The target is a Gfo/Idh/MocA-like oxidoreductase N-terminal domain-containing protein from unclassified Zetaproteobacteria, possibly one domain of it: MVIVDYANIVIIGLGNVGTSFLKRVIHCSDLGLRIVCVVEPNETKGKKLAQNHAIAVADLDDMIGFGVAVDLIFDLTGDKNVWHTLKSRLADSGNQHTELISQRAIKAMWNILTDEPAPGASPSSTMHHTTYIFDL

The starting binder is an antibody Fv, with heavy (HC) and light (LC) variable domains: VH: EVQLQQSGPELVKPGASVKISCKASGYTFTNYVTNWVKQSHGKNLEWIGLIFPIVDVIRYNQKFKGKATLTVDKSSRTAYMELLSLTSEDSAVYYCARRKLSGKKMDVWGAGTTVTVSS VL: DIQMTQTTSSLSASLGDRVTISCRASQDIRNLLHWYQQKPDGTVNLLIFYAIDLQSGVPSRFSGSGSGTDYSLTISNLEQEDIATYFCQQTDPSYATFGGGTKLEIK

Co-folded model of the target and the binder:
């Protein structure tokens, strides 16, 4: 019997990659991952999927305010400006606990972890990074 | 219907503490942020802090650190605020108000709890 | 810290008037500005969010305007039920800061 210590995760960006990742976490109960929330400002299929499974949708500012309660942030937007803003916001808050995982890293590991090819990337939004990010 | 039901008025002595409550109904409690707001002299509104029930995380206005303690009981969908070391400056009406995690507006407010500090 | 200023603390107007209440921020708040109505009994209702968007159920005689640091709430065709105190509030960034309020009375 394996006792699972859950990692609290956030998924940012629910385009093709983010939605496929979300589906796997939802349907695989023994992954050791607990989805705290998703961040997706636009109306995407992945956002609807999250809402249908009672997964909270948060904006970026609130998610950063969760602080060290979040173990892993998956930035699946493919937007380098979102990535740099997240790194900056975590550093400014003094959060040394939360690890930031890139879409590139997830796609590189996809075949190894799933025996399936990574989904084709698409932006979760037609808007640039300011849709995800609010100034403090 | 969406409601925030606050506990009744409190009359307390200086130096004491008081704990007031805000019970939520009609919505998914963990999808919302619960805020506390102080209204002094029937006019000035001050934000005290917020609770993220989804992660049991609390954020405070620096002015109220040491004065207010926010807690939450998710099973009863109730937010609490305890005020410590009461003085006459703590006499006010205290509101709880919600907003969505994905939003910025406080769309539903409780009716307020009057706290009166007198000897 | 962002400061919100409502320079008019009290305002009297007649039924049917058009009334404008002003709110100024100490810095650009990117239209993350909300208006609340506090009735005399203490009841607080959201009227306008994101500077211009009307909350569901609020009469169309209420409107918001402004950008940057300067914002306004306009009440057209003033009615008796509009006797209240009106507060602006910014929500950028993690703080919520309120203006001092403008009390509206019907003369």
């Amino acid at each position: 019997m394996v006792i699972v210590d859950y990692a609290n995760i956030v998924i940012i960006g629910l385009g093709n990659v983010g939605t496929s990742f979300l589906k796997r976490v939802i349907h695989c109960s023994d992954l050791g991952l607990r989805i705290v929330c998703v961040v997706e400002p636009n109306e995407t299929k992945g956002k609807k999927l999250a809402q249908n499974h009672a997964i909270a949708v948060a904006d970026l500012d609130d998610m950063i305010g969760f602080g060290v309660a979040v173990d892993l942030i998956f930035d699946l937007t493919g937007d380098k400006n979102v990535w740099h803003t997240l790194k900056s916001r975590l550093a400014d808050s003094g959060n040394q606990h939360t690890e930031l995982i890139s879409q590139r890293a997830i796609k590189a590991m996809w075949n190894i972890l799933t025996d399936e090819p990574a989904p084709g990337a698409s932006p979760s939004s037609t808007m640039h990074h300011t849709t995800y990010i609010f100034d403090l | 219907e969406v409601q925030l039901q606050q506990s009744g008025p409190e009359l307390v002595k200086p130096g004491a503490s008081v704990k007031i409550s805000c019970k939520a109904s009609g919505y998914t409690f963990t999808n919302y942020v619960t805020n506390w707001v102080k209204q002094s002299h029937g006019k000035n509104l001050e934000w005290i802090g917020l609770i993220f029930p989804i992660v049991d995380v609390i954020r405070y206005n620096q002015k109220f650190k040491g004065k207010a303690t926010l807690t939450v009981d998710k099973s009863s969908r109730t937010a609490y605020m305890e005020l410590l070391s009461l003085t006459s400056e703590d006499s006010a009406v205290y509101y709880c108000a919600r907003r969505k995690l994905s939003g910025k507006k406080m769309d539903v407010w409780g009716a307020g709890t009057t706290v009166t500090v007198s000897s | 810290d962002i400061q919100m200023t409502q320079t008019t603390s009290s305002l009297s107007a007649s039924l049917g008037d058009r009334v404008t209440i002003s709110c100024r921020a100490s810095q650009d708040i990117r239209n993350l500005l909300h208006w609340y109505q506090q009735k005399p009994d203490g009841t607080v209702n959201l009227l306008i969010f994101y500077a211009i968007d009307l909350q569901s159920g609020v009469p169309s005689r209420f409107s918001g305007s402004g950008s940057g640091t300067d914002y306004s709430l306009t009440i057209s065709n003033l009615e008796q039920e509009d006797i209240a105190t009106y507060f602006c509030q910014q929500t950028d960034p993690s703080y919520a800061t309120f203006g001092g309020g403008t009390k509206l009375e019907i003369k």

Numbering runs sequentially along each chain, and residues without an HC or LC label belong to the target. The site centers on a helical stretch bearing Asp61, Asp62, Gly65 and Phe66, bordered by loop residues including Val36, Ala56 through Asp59, and Ala69. It is acidic on one side and hydrophobic on the other. CDR-H2 lies over the hydrophobic part, while CDR-H3 reaches the aspartates and the edge of Phe66.

Nothing here was measured in an experiment: the structures and the effects on binding are all computational predictions. Each mutant is made from and compared with the reference, the best design so far, which is initially the starting antibody.

We begin in CDR-L3 by changing LC Pro93 to Glu. The proline has no lasting contact with the target. Predicted binding stays about the same, and the reference is kept. The glutamate finds no steady partner either, so its negative charge probably sits too far from the acidic patch to matter.

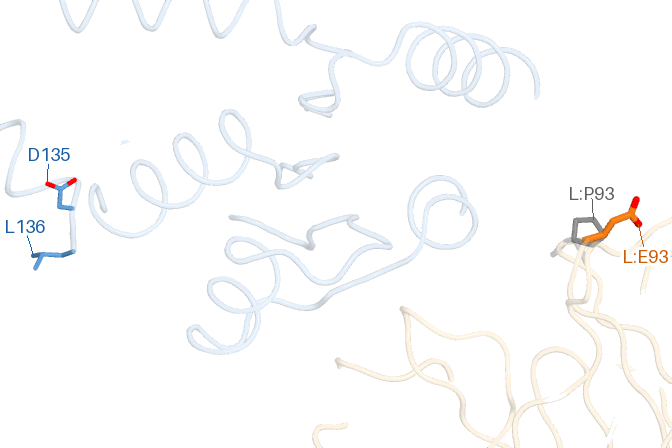
LC Pro93 to Glu is shown with target Asp135 and Leu136, with the old side chain in gray, the new one in orange and target residues in blue. These views use one predicted model apiece and draw its polar contacts as dashes; the text goes by what most predictions agree on, which may be fewer bonds.

The next mutant changes HC Ile58 to Pro, at a CDR-H2 position that does not consistently touch the target. This is predicted to boost binding greatly, and the mutant becomes the reference. The proline makes no steady contact of its own, and HC Ser102 stops packing against Ala58, so the contacts do not explain the gain. One possibility is that proline, whose ring restricts backbone rotation, holds its neighbors HC Val57 and HC Arg59 in a shape that suits the site.

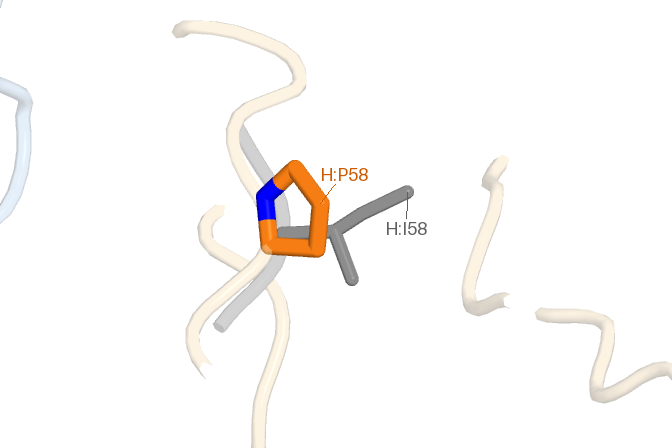
HC Ile58 to Pro is shown with no target residue near enough to draw.

In CDR-H3, HC Arg99 forms a salt bridge with Asp62. Changing HC Arg99 to Ala is predicted to diminish binding sharply, so the arginine stays. The mutant cannot be placed on the target with confidence, which leaves no new contacts to interpret. Alanine has neither the reach nor the charge to pair with a carboxylate, and the likely cost is leaving Asp62 without this partner in the middle of the interface.

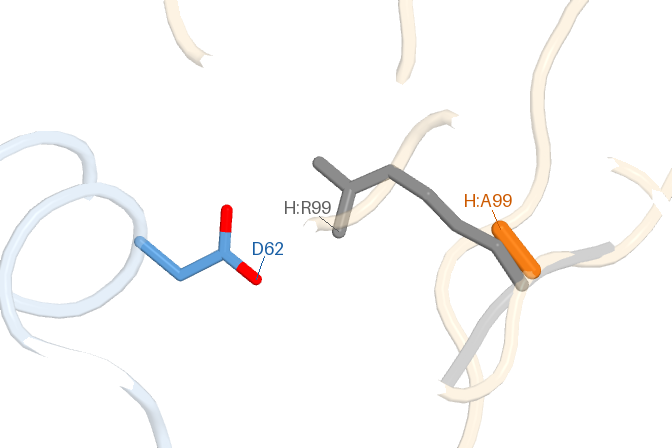
HC Arg99 to Ala is shown with target Asp62, the mutant overlaid on the reference pose.

LC Arg30 to Lys exchanges one positive side chain for another in CDR-L1. The arginine lay against Phe134 in the starting model but has no persistent contact in the current reference. The change is predicted to leave binding essentially unaltered and is not adopted. Lysine also stays clear of the target, which suggests that this position lies outside the working interface.

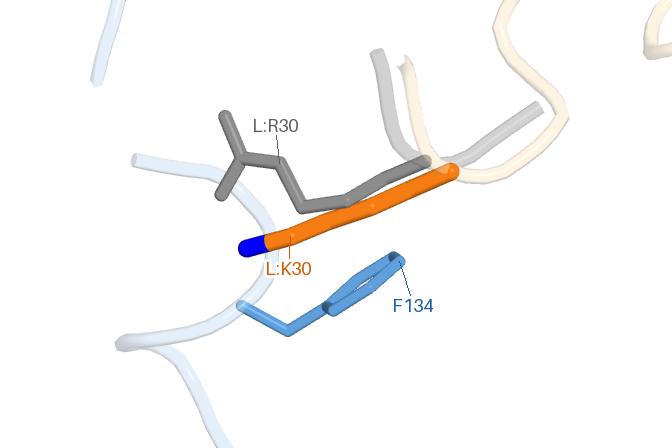
LC Arg30 to Lys is shown with target Phe134.

HC Phe52 rests against Asp62, Gly65 and Phe66 on the target helix, and the next change is HC Phe52 to Leu. A large drop in binding is predicted, and the phenylalanine is retained. No reliable bound arrangement emerges for the mutant. Because Gly65 has no side chain, it leaves an open stretch of helix that a flat ring can cover while also meeting Phe66. Leucine is hydrophobic too, but its smaller, branched shape probably cannot do both.

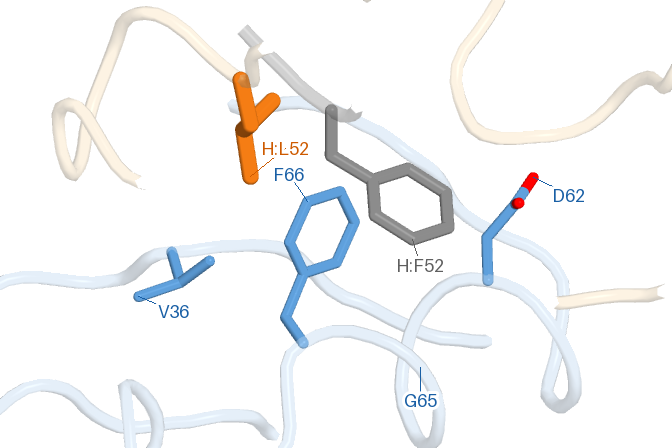
HC Phe52 to Leu is shown with target Val36, Asp62, Gly65 and Phe66.

Further along CDR-H2, we change HC Arg59 to Lys. The arginine donates a hydrogen bond to the backbone of Gly65. Computed binding holds roughly level, and the reference stands. Lysine lies against Gly65 without making that bond, so simple surface contact may serve about as well as the polar interaction.

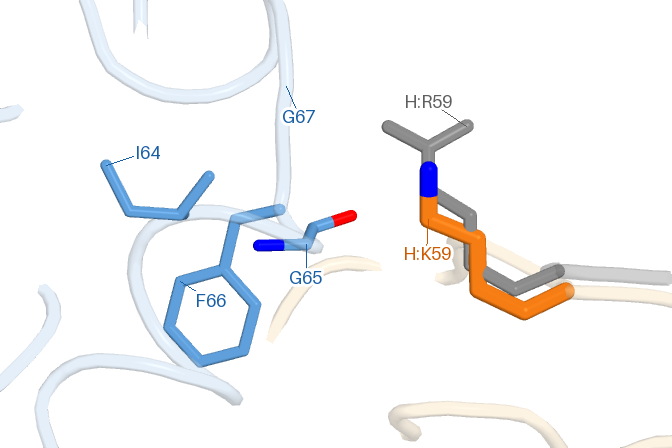
HC Arg59 to Lys is shown with target Ile64, Gly65, Phe66 and Gly67.

HC Lys100 to His alters a CDR-H3 residue that only grazes Asp62. The prediction is for no appreciable effect on binding, so lysine remains. Histidine brushes Val57 and Asp62, while elsewhere HC Ser102 regains its contact with Ala58 and LC Ser94 forms a hydrogen bond to Asp62. These additions bring no clear benefit, a reminder that a longer set of contacts need not mean a better design.

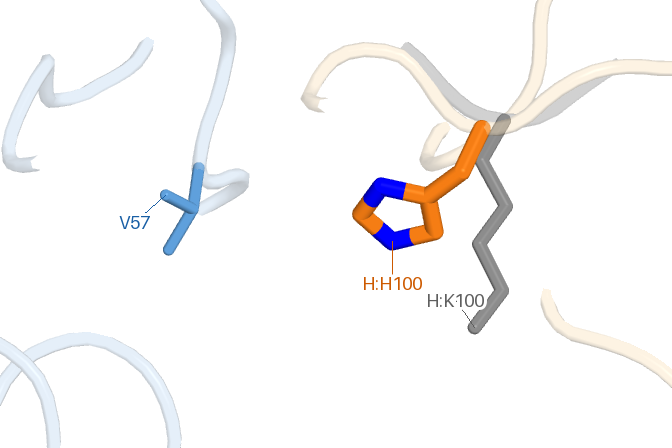
HC Lys100 to His is shown with target Val57.

On the hydrophobic side of the site, HC Val55 nestles among Val36, Phe66 and Ala69. The change of HC Val55 to Ala is predicted to diminish binding severely and is discarded. Alanine keeps the contact with Phe66 but no longer reaches Val36 or Ala69, and new packing of HC Arg59 against Gly65 does not compensate. Valine's two methyl branches appear to fill a small nonpolar hollow that alanine leaves partly empty.

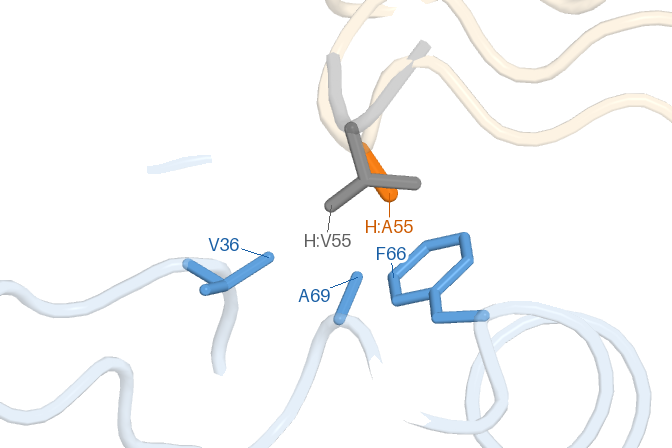
HC Val55 to Ala is shown with target Val36, Phe66 and Ala69.

Back in CDR-L3, LC Ser94 has no stable contact in the reference, and we change LC Ser94 to His. Binding is predicted to be much as before, and the serine is kept. The histidine does reach the target, making a hydrogen bond to the backbone of Asp61. At the edge of an interface, such a bond may do little more than replace those both groups already made with water.

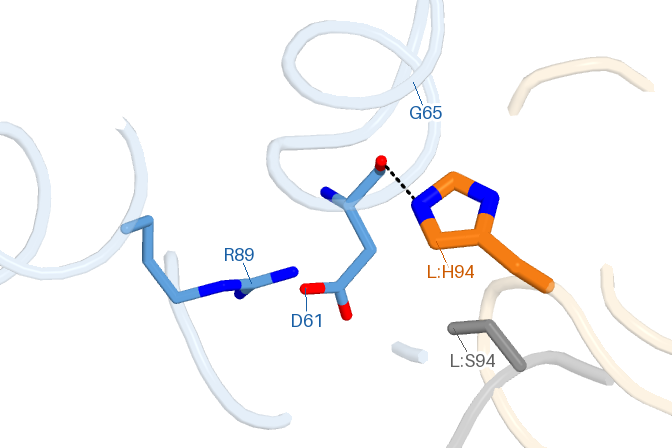
LC Ser94 to His is shown with target Asp61, Gly65 and Arg89, the reference binder overlaid on the mutant's pose.

HC Val55 to Pro revisits the residue that sits among Val36, Phe66 and Ala69. This mutant is predicted to diminish binding drastically, and valine again stays. Its position on the target is too uncertain to give contacts. Proline has as many carbons as valine, but they curl back onto the backbone and may also distort the loop. Taken with the alanine mutant, this suggests that the hollow needs nonpolar bulk projecting into it.

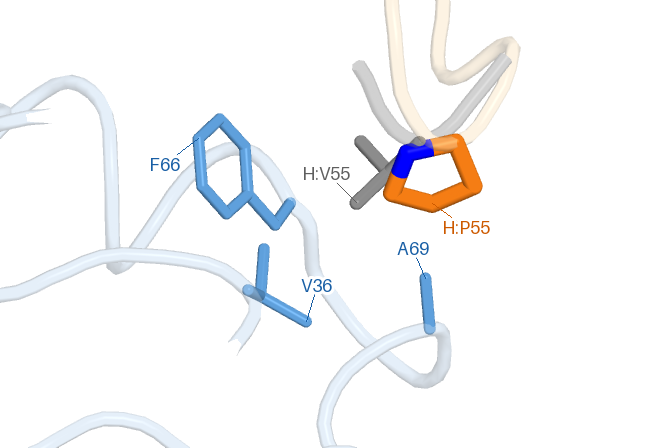
HC Val55 to Pro is shown with target Val36, Phe66 and Ala69, the mutant overlaid on the reference pose.

Next door, HC Ile54 lies against Val36 and Phe66. Replacing it, HC Ile54 to Met, is predicted to diminish binding, though less than either change at HC Val55, and the reference is unchanged. Methionine still touches Phe66 but loses Val36, while HC Arg59 picks up packing against Gly65. A compact, branched side chain probably spans the two hydrophobic residues better than a slender, flexible one.

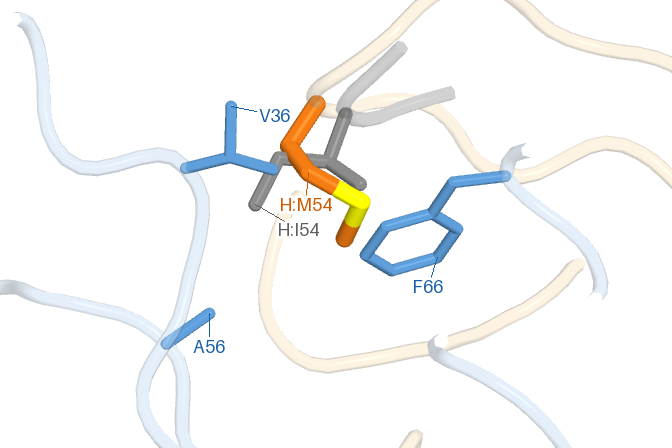
HC Ile54 to Met is shown with target Val36, Ala56 and Phe66.

LC Arg30 to Ser removes both length and charge from a residue with no enduring target contact. Little or no difference in binding is predicted, and the change is not carried forward. Serine makes no steady contact either. With arginine, lysine and serine all faring alike, the early contact with Phe134 looks incidental.

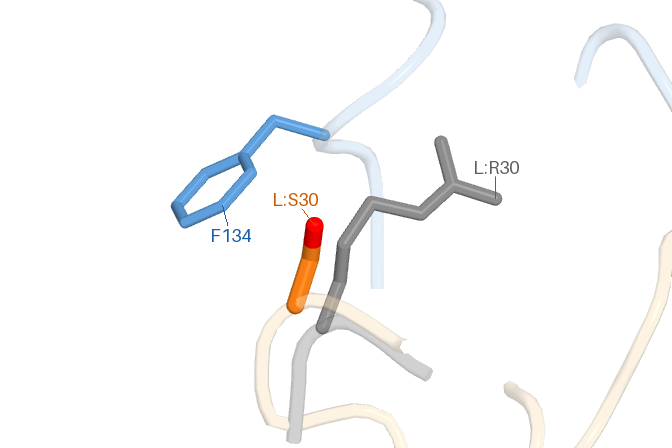
LC Arg30 to Ser is shown with target Phe134.

In CDR-H3, HC Ser102 makes only glancing contact with Val57, Asp59, Asp135 and Leu136. Changing HC Ser102 to Gly is predicted to boost binding, by a clear but smaller margin than the proline at HC position 58. This mutant, carrying both changes, becomes the reference. The glycine's backbone forms a hydrogen bond to Asp62. Glycine can adopt backbone angles that other residues disfavor, so it plausibly lets the loop turn toward the carboxylate, at the cost of a side chain that was doing little.

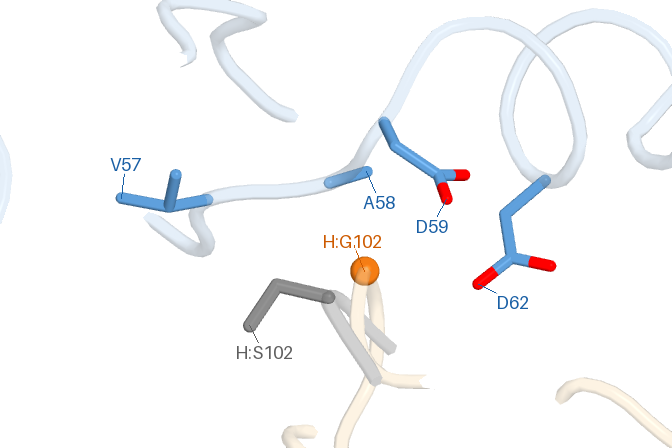
HC Ser102 to Gly is shown with target Val57, Ala58, Asp59 and Asp62.

HC Lys104 forms salt bridges with Asp59 and Asp61, and the next mutant changes HC Lys104 to Arg. Predicted binding is practically unmoved, so the lysine is kept. Arginine pairs with the same aspartates. What counts here seems to be a positive charge on a long side chain, which either residue supplies.

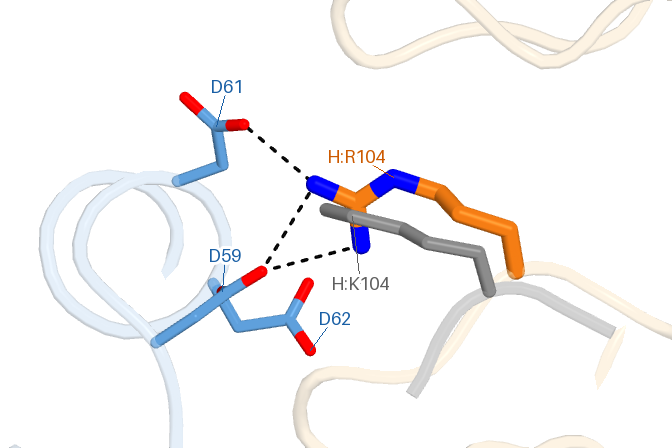
HC Lys104 to Arg is shown with target Asp59, Asp61 and Asp62.

HC Leu101 fits against Ala58, Asp62 and Phe66, where the acidic and hydrophobic parts of the site meet. HC Leu101 to Phe is predicted to diminish binding by a wide margin, and leucine stays. The ring keeps all of leucine's partners and adds Ala56, so lost contacts cannot account for the result. A plausible reading is that the space suits leucine, and that a larger, rigid ring strains the fit of the surrounding loop.

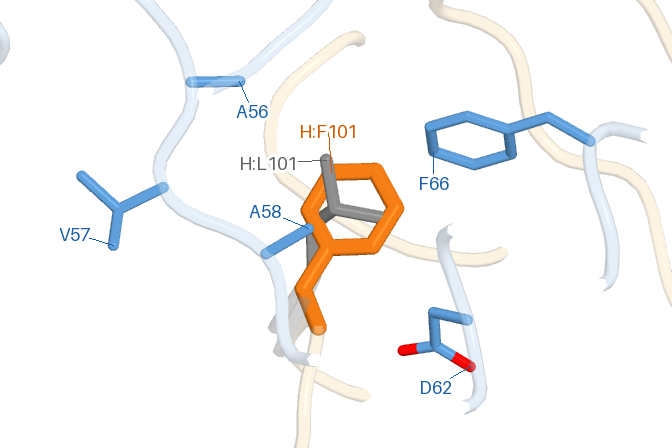
HC Leu101 to Phe is shown with target Ala56, Val57, Ala58, Asp62 and Phe66.

We also change HC Arg59 to Leu. In the current reference, the arginine both lies against Gly65 and hydrogen bonds to its backbone. The mutant is predicted to bind about equally well and does not replace the reference. Leucine keeps the packing against Gly65 without the hydrogen bond, and LC Ser94 gains a hydrogen bond to Asp62. As with lysine, covering Gly65 appears sufficient, and the positive charge seems dispensable too.

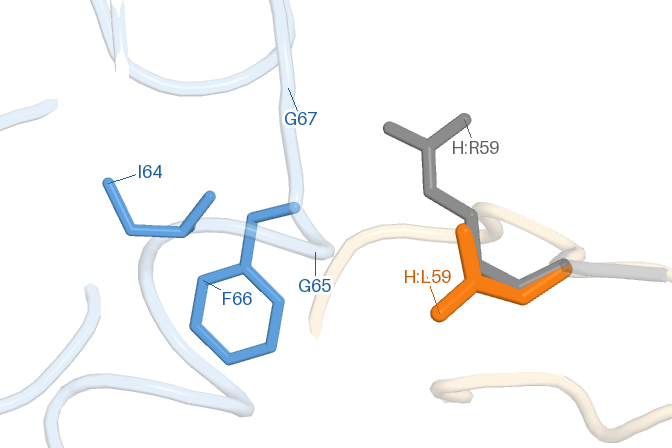
HC Arg59 to Leu is shown with target Ile64, Gly65, Phe66 and Gly67.

The best design overall carries HC Ile58 to Pro and HC Ser102 to Gly. It has a confidently modelled interface and is predicted to bind far better than the starting antibody: VH: EVQLQQSGPELVKPGASVKISCKASGYTFTNYVTNWVKQSHGKNLEWIGLIFPIVDVPRYNQKFKGKATLTVDKSSRTAYMELLSLTSEDSAVYYCARRKLGGKKMDVWGAGTTVTVSS VL: DIQMTQTTSSLSASLGDRVTISCRASQDIRNLLHWYQQKPDGTVNLLIFYAIDLQSGVPSRFSGSGSGTDYSLTISNLEQEDIATYFCQQTDPSYATFGGGTKLEIK

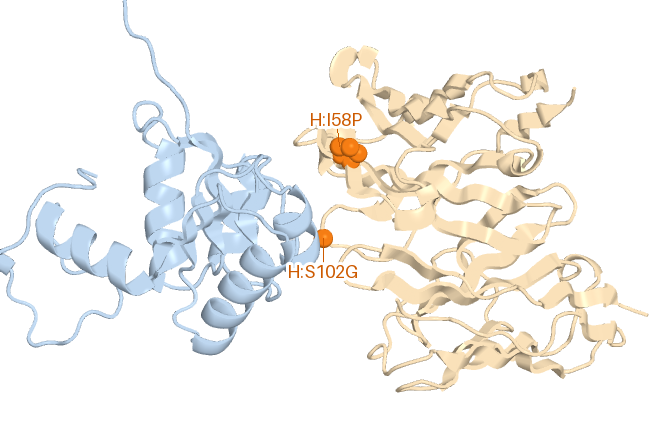
The whole final complex is shown with the target in pale blue, the binder in pale orange and the side chains that differ from the start as orange spheres.

For this target, the predictions favor a heavy chain that fits closely around Phe66 and supplies partners for the neighboring aspartates. On the hydrophobic side, they favor an aromatic ring at HC 52 over Gly65 and Phe66, branched isoleucine and valine at HC 54 and 55 reaching Val36, and leucine at HC 101. HC Val57 also touches Phe66, but was never varied. On the acidic side, they favor arginine at HC 99 for Asp62, and either lysine or arginine at HC 104 for Asp59 and Asp61. Proline at HC 58 and glycine at HC 102 are both preferred, probably for their effects on the backbone.

The changes to avoid, by these predictions, are removing the arginine at HC 99, shrinking HC 52 or 55, putting proline at HC 55 or methionine at HC 54, and enlarging HC 101 to phenylalanine. HC 59 accepts arginine, lysine or leucine against Gly65. HC 100 and LC 30, 93 and 94 tolerate the changes tried, but none of those offers a predicted gain.